The target was the BRCT domain of mouse PAX-interacting protein 1.

Target sequence: TPLVLFTGFEPVQVQQYIKKLYILGGEVAECTKKCTHLIASKVTRTVKFLTAISVVKHIVTPDWLEECFKRQTFIDEQNYIL

Starting nanobody, numbered sequentially along the chain: EVQLVESGGGLVQAGGSLRLFCAASGFNFSNWLVAWLRQAPGKRREWVALIFFEGDLDYAKSVKDRFTISRDNAKNTVSLQMNSLKPEDTAIYFCAKFQDDDDLFYVSWGQGTQVTVSS

The predicted pose of the binder on its target:
């Protein structure tokens, strides 16, 4: 089950992604340590972003989630790597 | 630390009503994305109702027109009015808040409150 964090989004943008994630059967993560996927709009230089890329298995663009939603299943991350 | 405490669950006959409450400490609910989620035995957690950042409301199809989410900013609570309850509404109900901390969106949610609907 994907446990997802979002970074680089305005609140109004991210709320629709969160809804799509729960419809697909994923969840928003409670913390970086439990996170399987970081969905980022862009690469940033924040301490939180840099820490996340060192521990999180998948770092992808939001297009990954959009295509998952279109297909109604979680798909391979390789073509969406940030 | 942010805490969320759900309450108001219980056993109710089909067709009945319950009102769930979510109390928060450590933050205010105003201008936050807030949700009720539920998890039935053997099923994945699903969303039930949302209050969007702008204040708009959205509901899962299965509960639309039966459930009403509301926020009381003066009391710093969120509630879920559940009417015309059905046995398939039996689940643990969670109040969730999605929070931006240093440009990362995390979820916070409590222990949940059990709702059991008997026929």
């Amino acid at each position: 089950t994907p446990l997802v964090l979002f970074t680089g989004f305005e609140p109004v943008q991210v709320q629709q992604y969160i809804k799509k994630l729960y419809i697909l059967g994923g969840e928003v993560a409670e913390c970086t340590k439990k996170c399987t996927h970081l969905i980022a709009s862009k690469v940033t230089r924040t301490v939180k972003f840099l820490t996340a890329i060192s521990v999180v298995k998948h770092i992808v663009t939001p297009d990954w989630l959009e295509e998952c939603f279109k297909r109604q299943t979680f798909i391979d991350e390789q073509n969406y790597i940030l | 630390e942010v805490q969320l405490v759900e309450s108001g669950g219980g056993l109710v006959q089909a067709g009945g009503s319950l009102r769930l409450f979510c109390a928060a400490s450590g933050f205010n609910f105003s201008n936050w994305l807030v949700a009720w989620l539920r998890q039935a035995p053997g099923k994945r957690r699903e969303w039930v109702a949302l209050i969007f950042f702008e204040g708009d409301l959205d509901y899962a199809k299965s509960v639309k027109d039966r459930f009403t989410i509301s926020r009381d900013n003066a009391k710093n609570t969120v509630s879920l009015q559940m009417n015309s309850l059905k046995p398939e509404d039996t689940a643990i109900y969670f109040c969730a808040k999605f929070q931006d901390d240093d440009d990362l969106f995390y979820v916070s949610w409590g222990q949940g409150t059990q709702v059991t609907v008997s026929s």

All structures and binding effects were computed, not measured.

In silico, the first trial, D58E+V107K, lowered predicted affinity sharply. In the starting nanobody, D58 of CDR2 formed a salt bridge with target K19, while V107 of CDR3 lay against target V28 and E30 and paired its backbone with A29. The variant could not be placed reliably, so neither swap could be singled out.

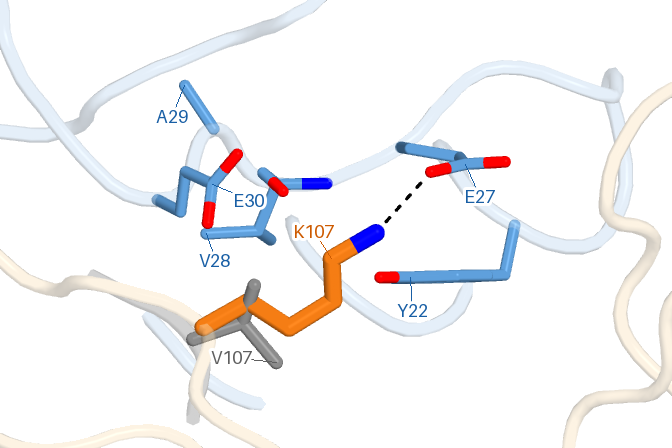
V107K beside target Y22 and E27 to E30, with the old side chain gray, the new one orange and target residues blue. Dashes in these pictures mark polar contacts in a single prediction; only those that persist from model to model count as bonds in the text.

In the F52Q+F98M+D103L variant, predicted recognition of the target was far poorer. Binder F52 had rested on target Q15, F98 had covered target I18, Y22 and V28, and D103 had hydrogen-bonded to target T7 and G8. Losing both rings and a carboxylate may have unsettled several patches at once, but no dependable complex emerged.

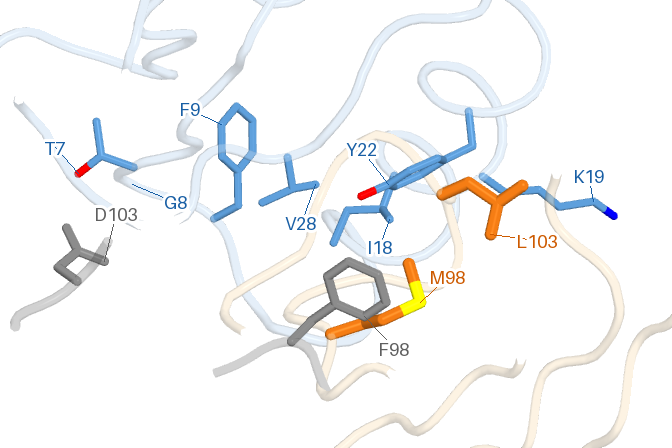
F98M+D103L, laid onto the earlier pose, near target T7, G8, I18, Y22 and V28.

L33I+F53M+Y106E severely impaired modelled binding. Binder L33 and F53 had met the target helix around P11, Q15 and I18, and Y106 had touched target L5, E30 and C31. A glutamate near target E30 could have been repelled, though the variant's position was too uncertain to tell.

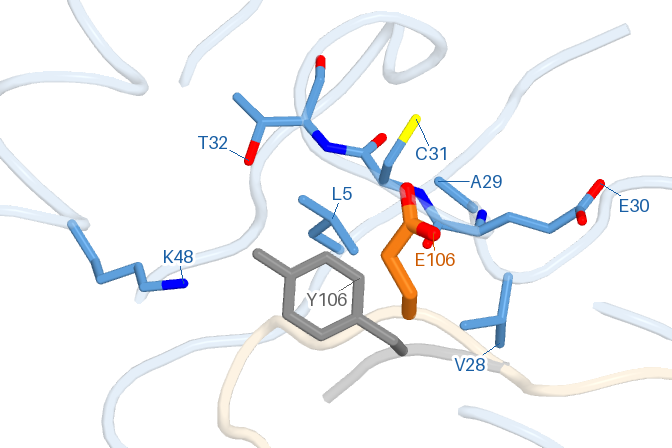
Y106E, laid onto the earlier pose, near target L5, E30 and C31.

F52Y+Y106G was a large predicted regression from the parent sequence, still the starting design. It added a hydroxyl to the ring on target Q15 and removed the side chain that reached target L5, E30 and C31. Glycine may also have loosened CDR3, but there was no trustworthy structure to check.

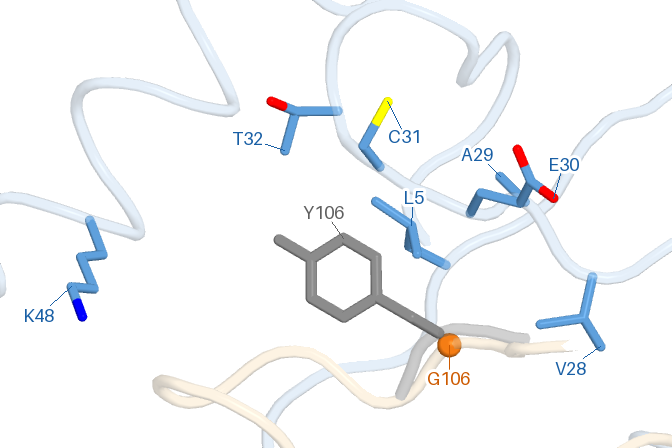
Y106G beside target L5, E30 and C31.

Following V107N, the complex showed weaker predicted binding. The asparagine still touched target V28 but lost E30 and the backbone hydrogen bond to A29. Farther away, binder F53 and E54 lost their hydrogen bonds to target Q15. This lone swap suggested that a polar amide was a poor neighbour for the nonpolar target V28.

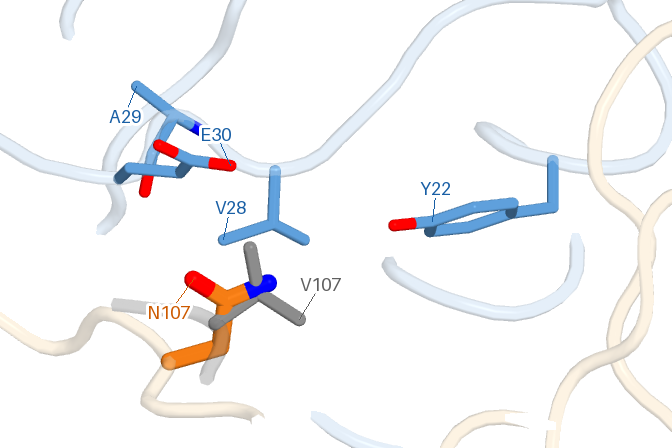
V107N beside target V28, A29 and E30.

With F53Y+Y106S, computed binding improved, and both swaps were carried forward. Binder Y53 kept the contact with target P11 and the backbone hydrogen bond to Q15, though it no longer packed against Q15. Binder S106 touched only target E30. The large ring at 106 was evidently dispensable, but these reduced contacts did not explain the gain.

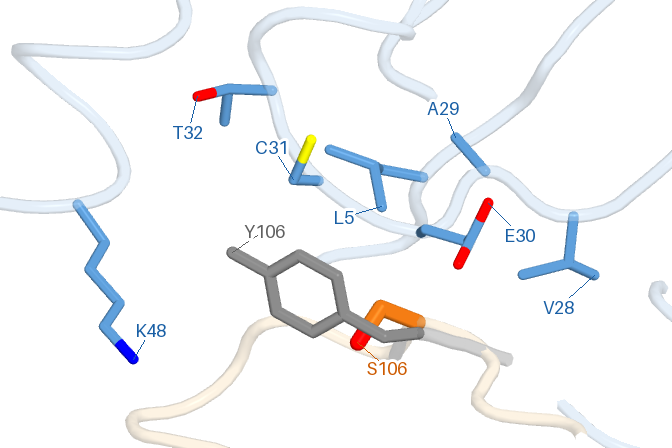
Y106S beside target L5, E30 and C31.

In silico, F52D+D103G+V107A raised predicted affinity and became the parent sequence. Binder D52 stayed against target Q15 and added a salt bridge to K19, a plausible source of the gain, although no swap was isolated. G103 gave up the aspartate's hydrogen bonds but kept its backbone bond to target T7. A107 lost target E30 yet held both V28 and the pairing with A29 that asparagine had broken.

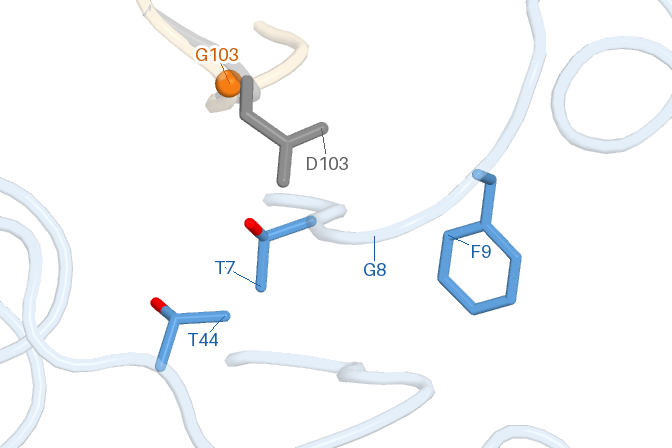
D103G beside target T7, G8 and F9.

In the W32V+S106R variant, modelled recognition was poorer. W32 of CDR1 had only grazed target P11, and valine found no lasting contact. Binder R106 added a hydrogen bond to the backbone of target E30, but no salt bridge. Meanwhile binder D52 lost its bridge to target K19 and Y53 its packing on target Q15, which may have outweighed the new bond.

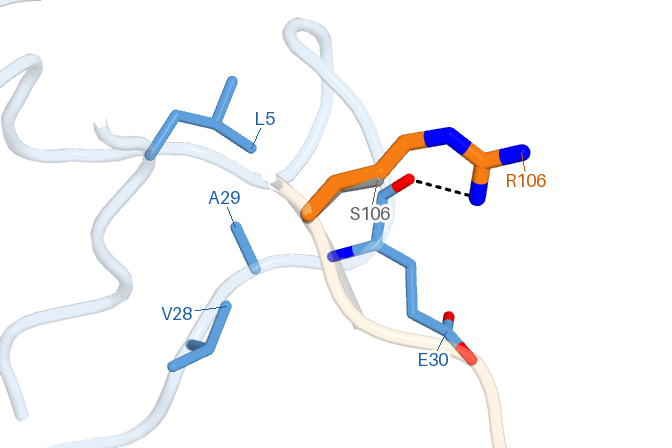
S106R beside target L5, A29 and E30.

F98T improved predicted binding and was kept. The CDR3 phenylalanine had covered target I18, Y22 and V28, whereas threonine scarcely reached I18. However, binder L33 left target Q15 and, along with binder A35, settled against target Y22, while L104 regained target L5. The bulky ring had perhaps been keeping its neighbours from seating closely.

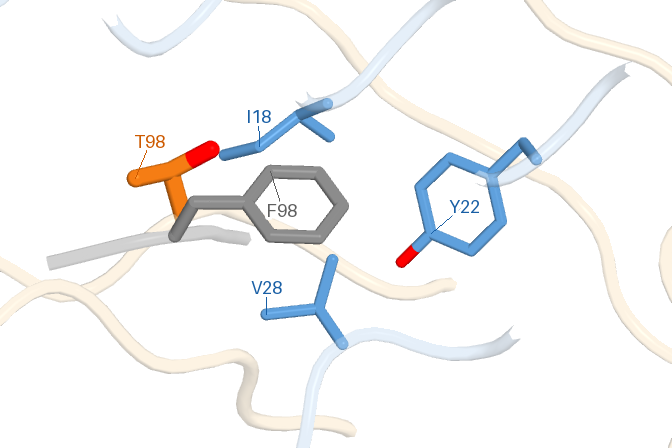
F98T beside target I18, Y22 and V28.

L104D+F105Y was a predicted step back from this new parent sequence. Binder D104 exchanged leucine's contact with target L5 for a hydrogen bond to T7 and a salt bridge to K48. Y105 kept its backbone pairing with target F6 and hydrogen-bonded to the backbone of F9, but left P11. The added polar bonds probably did not repay the lost nonpolar packing and the cost of shedding water.

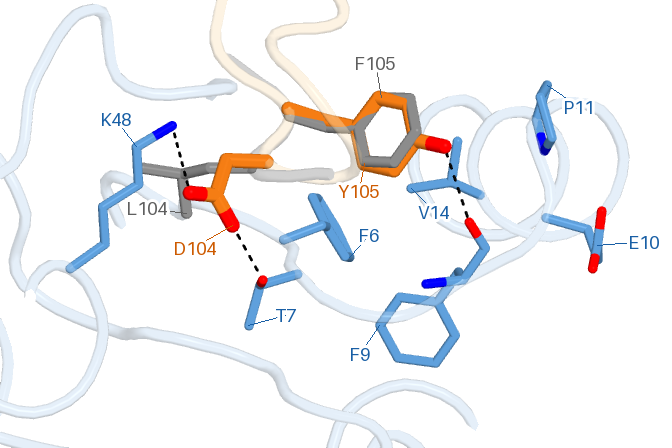
L104D+F105Y beside target F6, T7, F9, P11, V14 and K48.

Following L104Y+S106D+A107G, computed binding was badly impaired. The parent's residues had touched target L5 and K48, E30, and V28, respectively. With no credible pose for the variant, crowding at 104, repulsion from target E30 and loss of the methyl against V28 all remained possible causes.

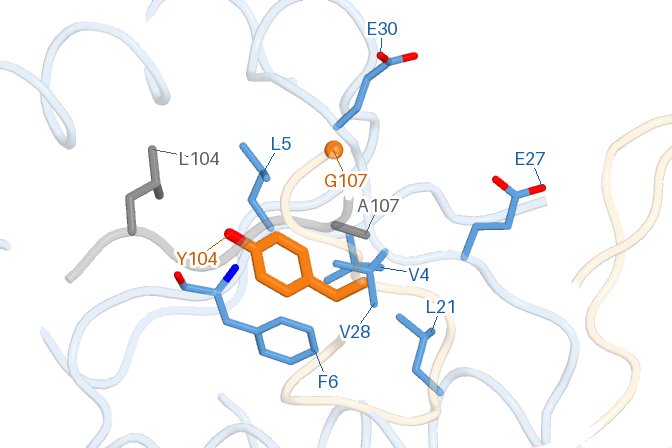
L104Y+A107G, laid onto the parent's pose, near target L5, F6, V28 and E30.

With L33N+D58A+L104D, predicted binding deteriorated greatly. Binder L33 had nestled among target I18, K19 and Y22, D58 had paired with target K19, and L104 had lain on target L5 and K48. Making both leucines polar while deleting an acid plausibly removed too much support, though the model settled on no clear arrangement.

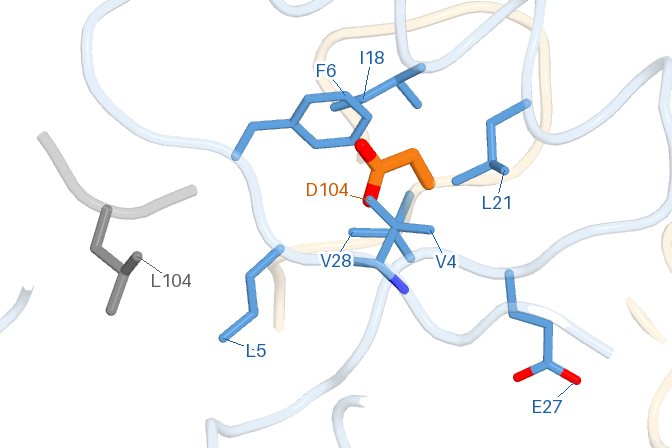
L104D, laid onto the parent's pose, near target V4, L5 and F6.

In silico, W32S+Y53H+D101Q lowered expected affinity. In the parent, W32 now lay against target P11 and Q15, whereas serine only brushed Q15. Binder H53 hydrogen-bonded to target Q15 but gave up tyrosine's hold on Q16. The neutral Q101 lost aspartate's salt bridge to target K48, and the bridge from binder D58 to target K19 also went, so weaker charge pairing was a likely contributor.

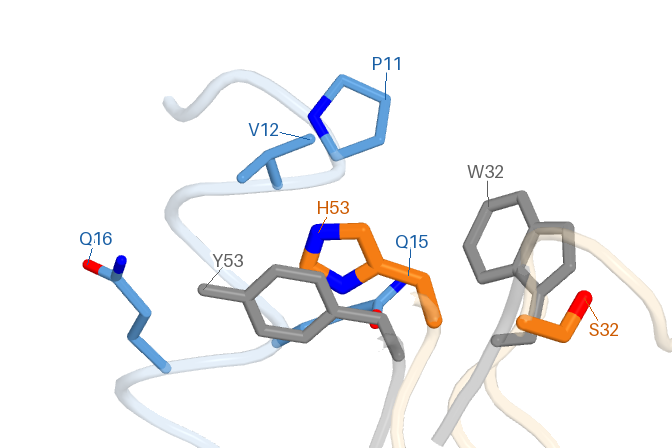
W32S+Y53H beside target P11, V12, Q15 and Q16.

In the D52Y variant, predicted recognition was far poorer. The swap removed a salt bridge to target K19, and no reliable complex formed. Phenylalanine had been tolerated here at the start, so the interface may since have come to depend on the small acid, or tyrosine's extra hydroxyl may have fitted badly.

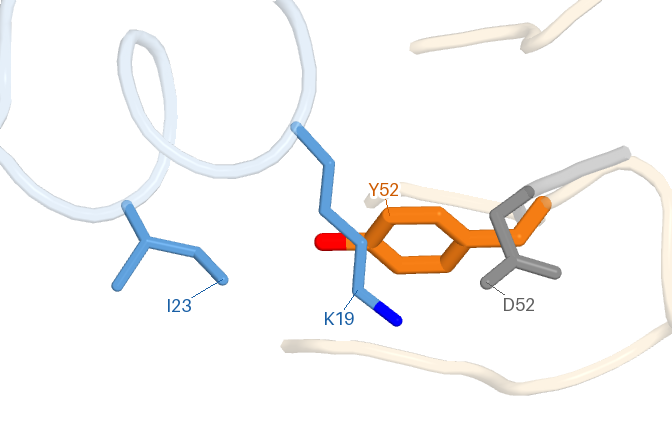
D52Y, laid onto the parent's pose, near target K19 and I23.

W32Y+A107H greatly impaired modelled binding. Binder Y32 did not maintain tryptophan's contacts with target P11 and Q15. H107 retained target V28 and A29 and hydrogen-bonded to Y22, but binder L33 lost target Y22, and framework R45 lost its salt bridge to target E27. The larger side chain at 107 may have displaced more useful contacts.

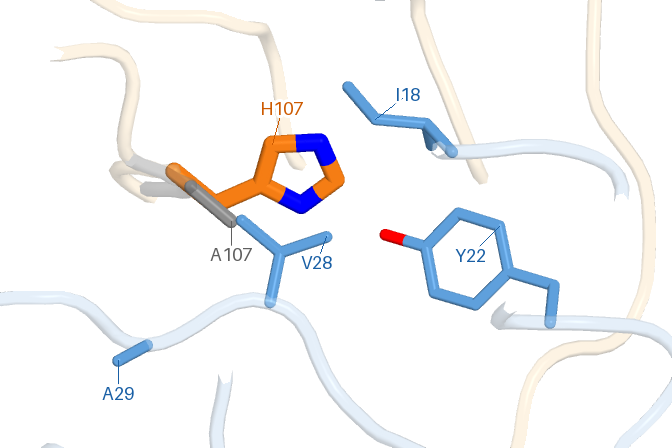
A107H beside target Y22, V28 and A29.

W32Y+F105Y was a predicted regression from the parent sequence. Y32 again had no stable partner, and binder L33 again lost target Y22 and its backbone bond to Q15, so those losses did not require histidine at 107. Y105 kept target F6 and V14 but dropped P11, this time without a new hydrogen bond. Either swap could have been responsible.

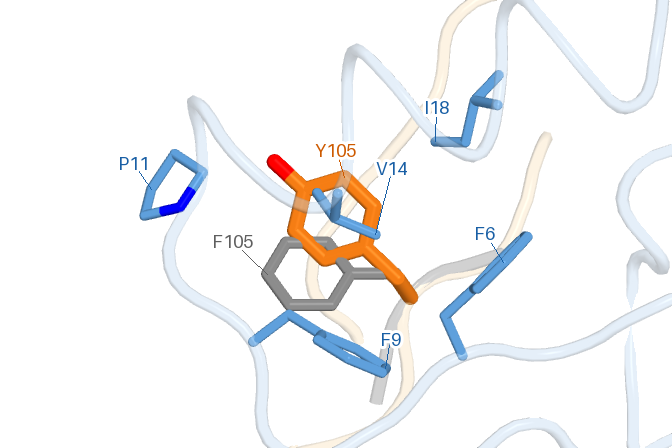
F105Y beside target F6, P11 and V14.

Following N31D+L57I+D101E, the complex showed much weaker predicted binding. Binder N31 had barely reached target Q15, L57 had made no consistent contact, and D101 had bridged to target K48. A longer acid might have upset that bridge, but the variant could not be positioned with confidence, and the old contacts hardly explained so large a loss.

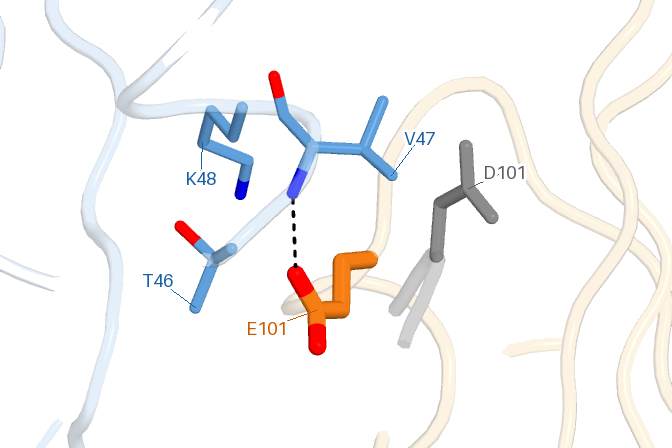
D101E beside target T46, V47 and K48.

The best design overall came from the ninth trial and carried F52D+F53Y+F98T+D103G+Y106S+V107A. It was predicted to bind far better than the start, with a confidently modelled interface.

Final nanobody: EVQLVESGGGLVQAGGSLRLFCAASGFNFSNWLVAWLRQAPGKRREWVALIDYEGDLDYAKSVKDRFTISRDNAKNTVSLQMNSLKPEDTAIYFCAKTQDDDGLFSASWGQGTQVTVSS

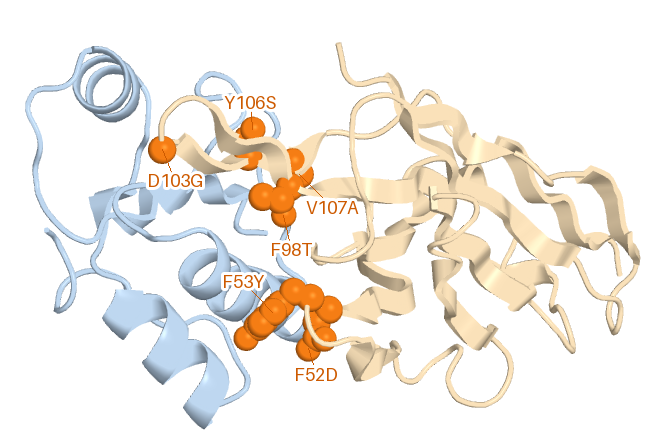
The whole final complex, with the target pale blue, the binder pale orange and side chains that differ from the start as orange spheres.

The predictions favored a binder that met the target's lysines with aspartates: D52 and D58 for K19, and D101 for K48. Framework R45 supplied the opposite charge for target E27. Along the target helix from P11 to I23, they favored aromatic and aliphatic cover from binder W32, L33, L37, W47 and Y53, with a small threonine at 98 apparently letting L33 and A35 reach target Y22.

In CDR3, the favored design made backbone hydrogen bonds from 103, 105 and 107 to target T7, F6 and A29, with nonpolar L104 and F105 flanked by small residues at 103, 106 and 107. Single swaps argued most directly against tyrosine at 52 and asparagine at 107. Combined swaps cautioned, less certainly, against replacing W32, making 104 or 105 more polar, putting a charge at 106 or adding bulk at 107, even where a new hydrogen bond appeared.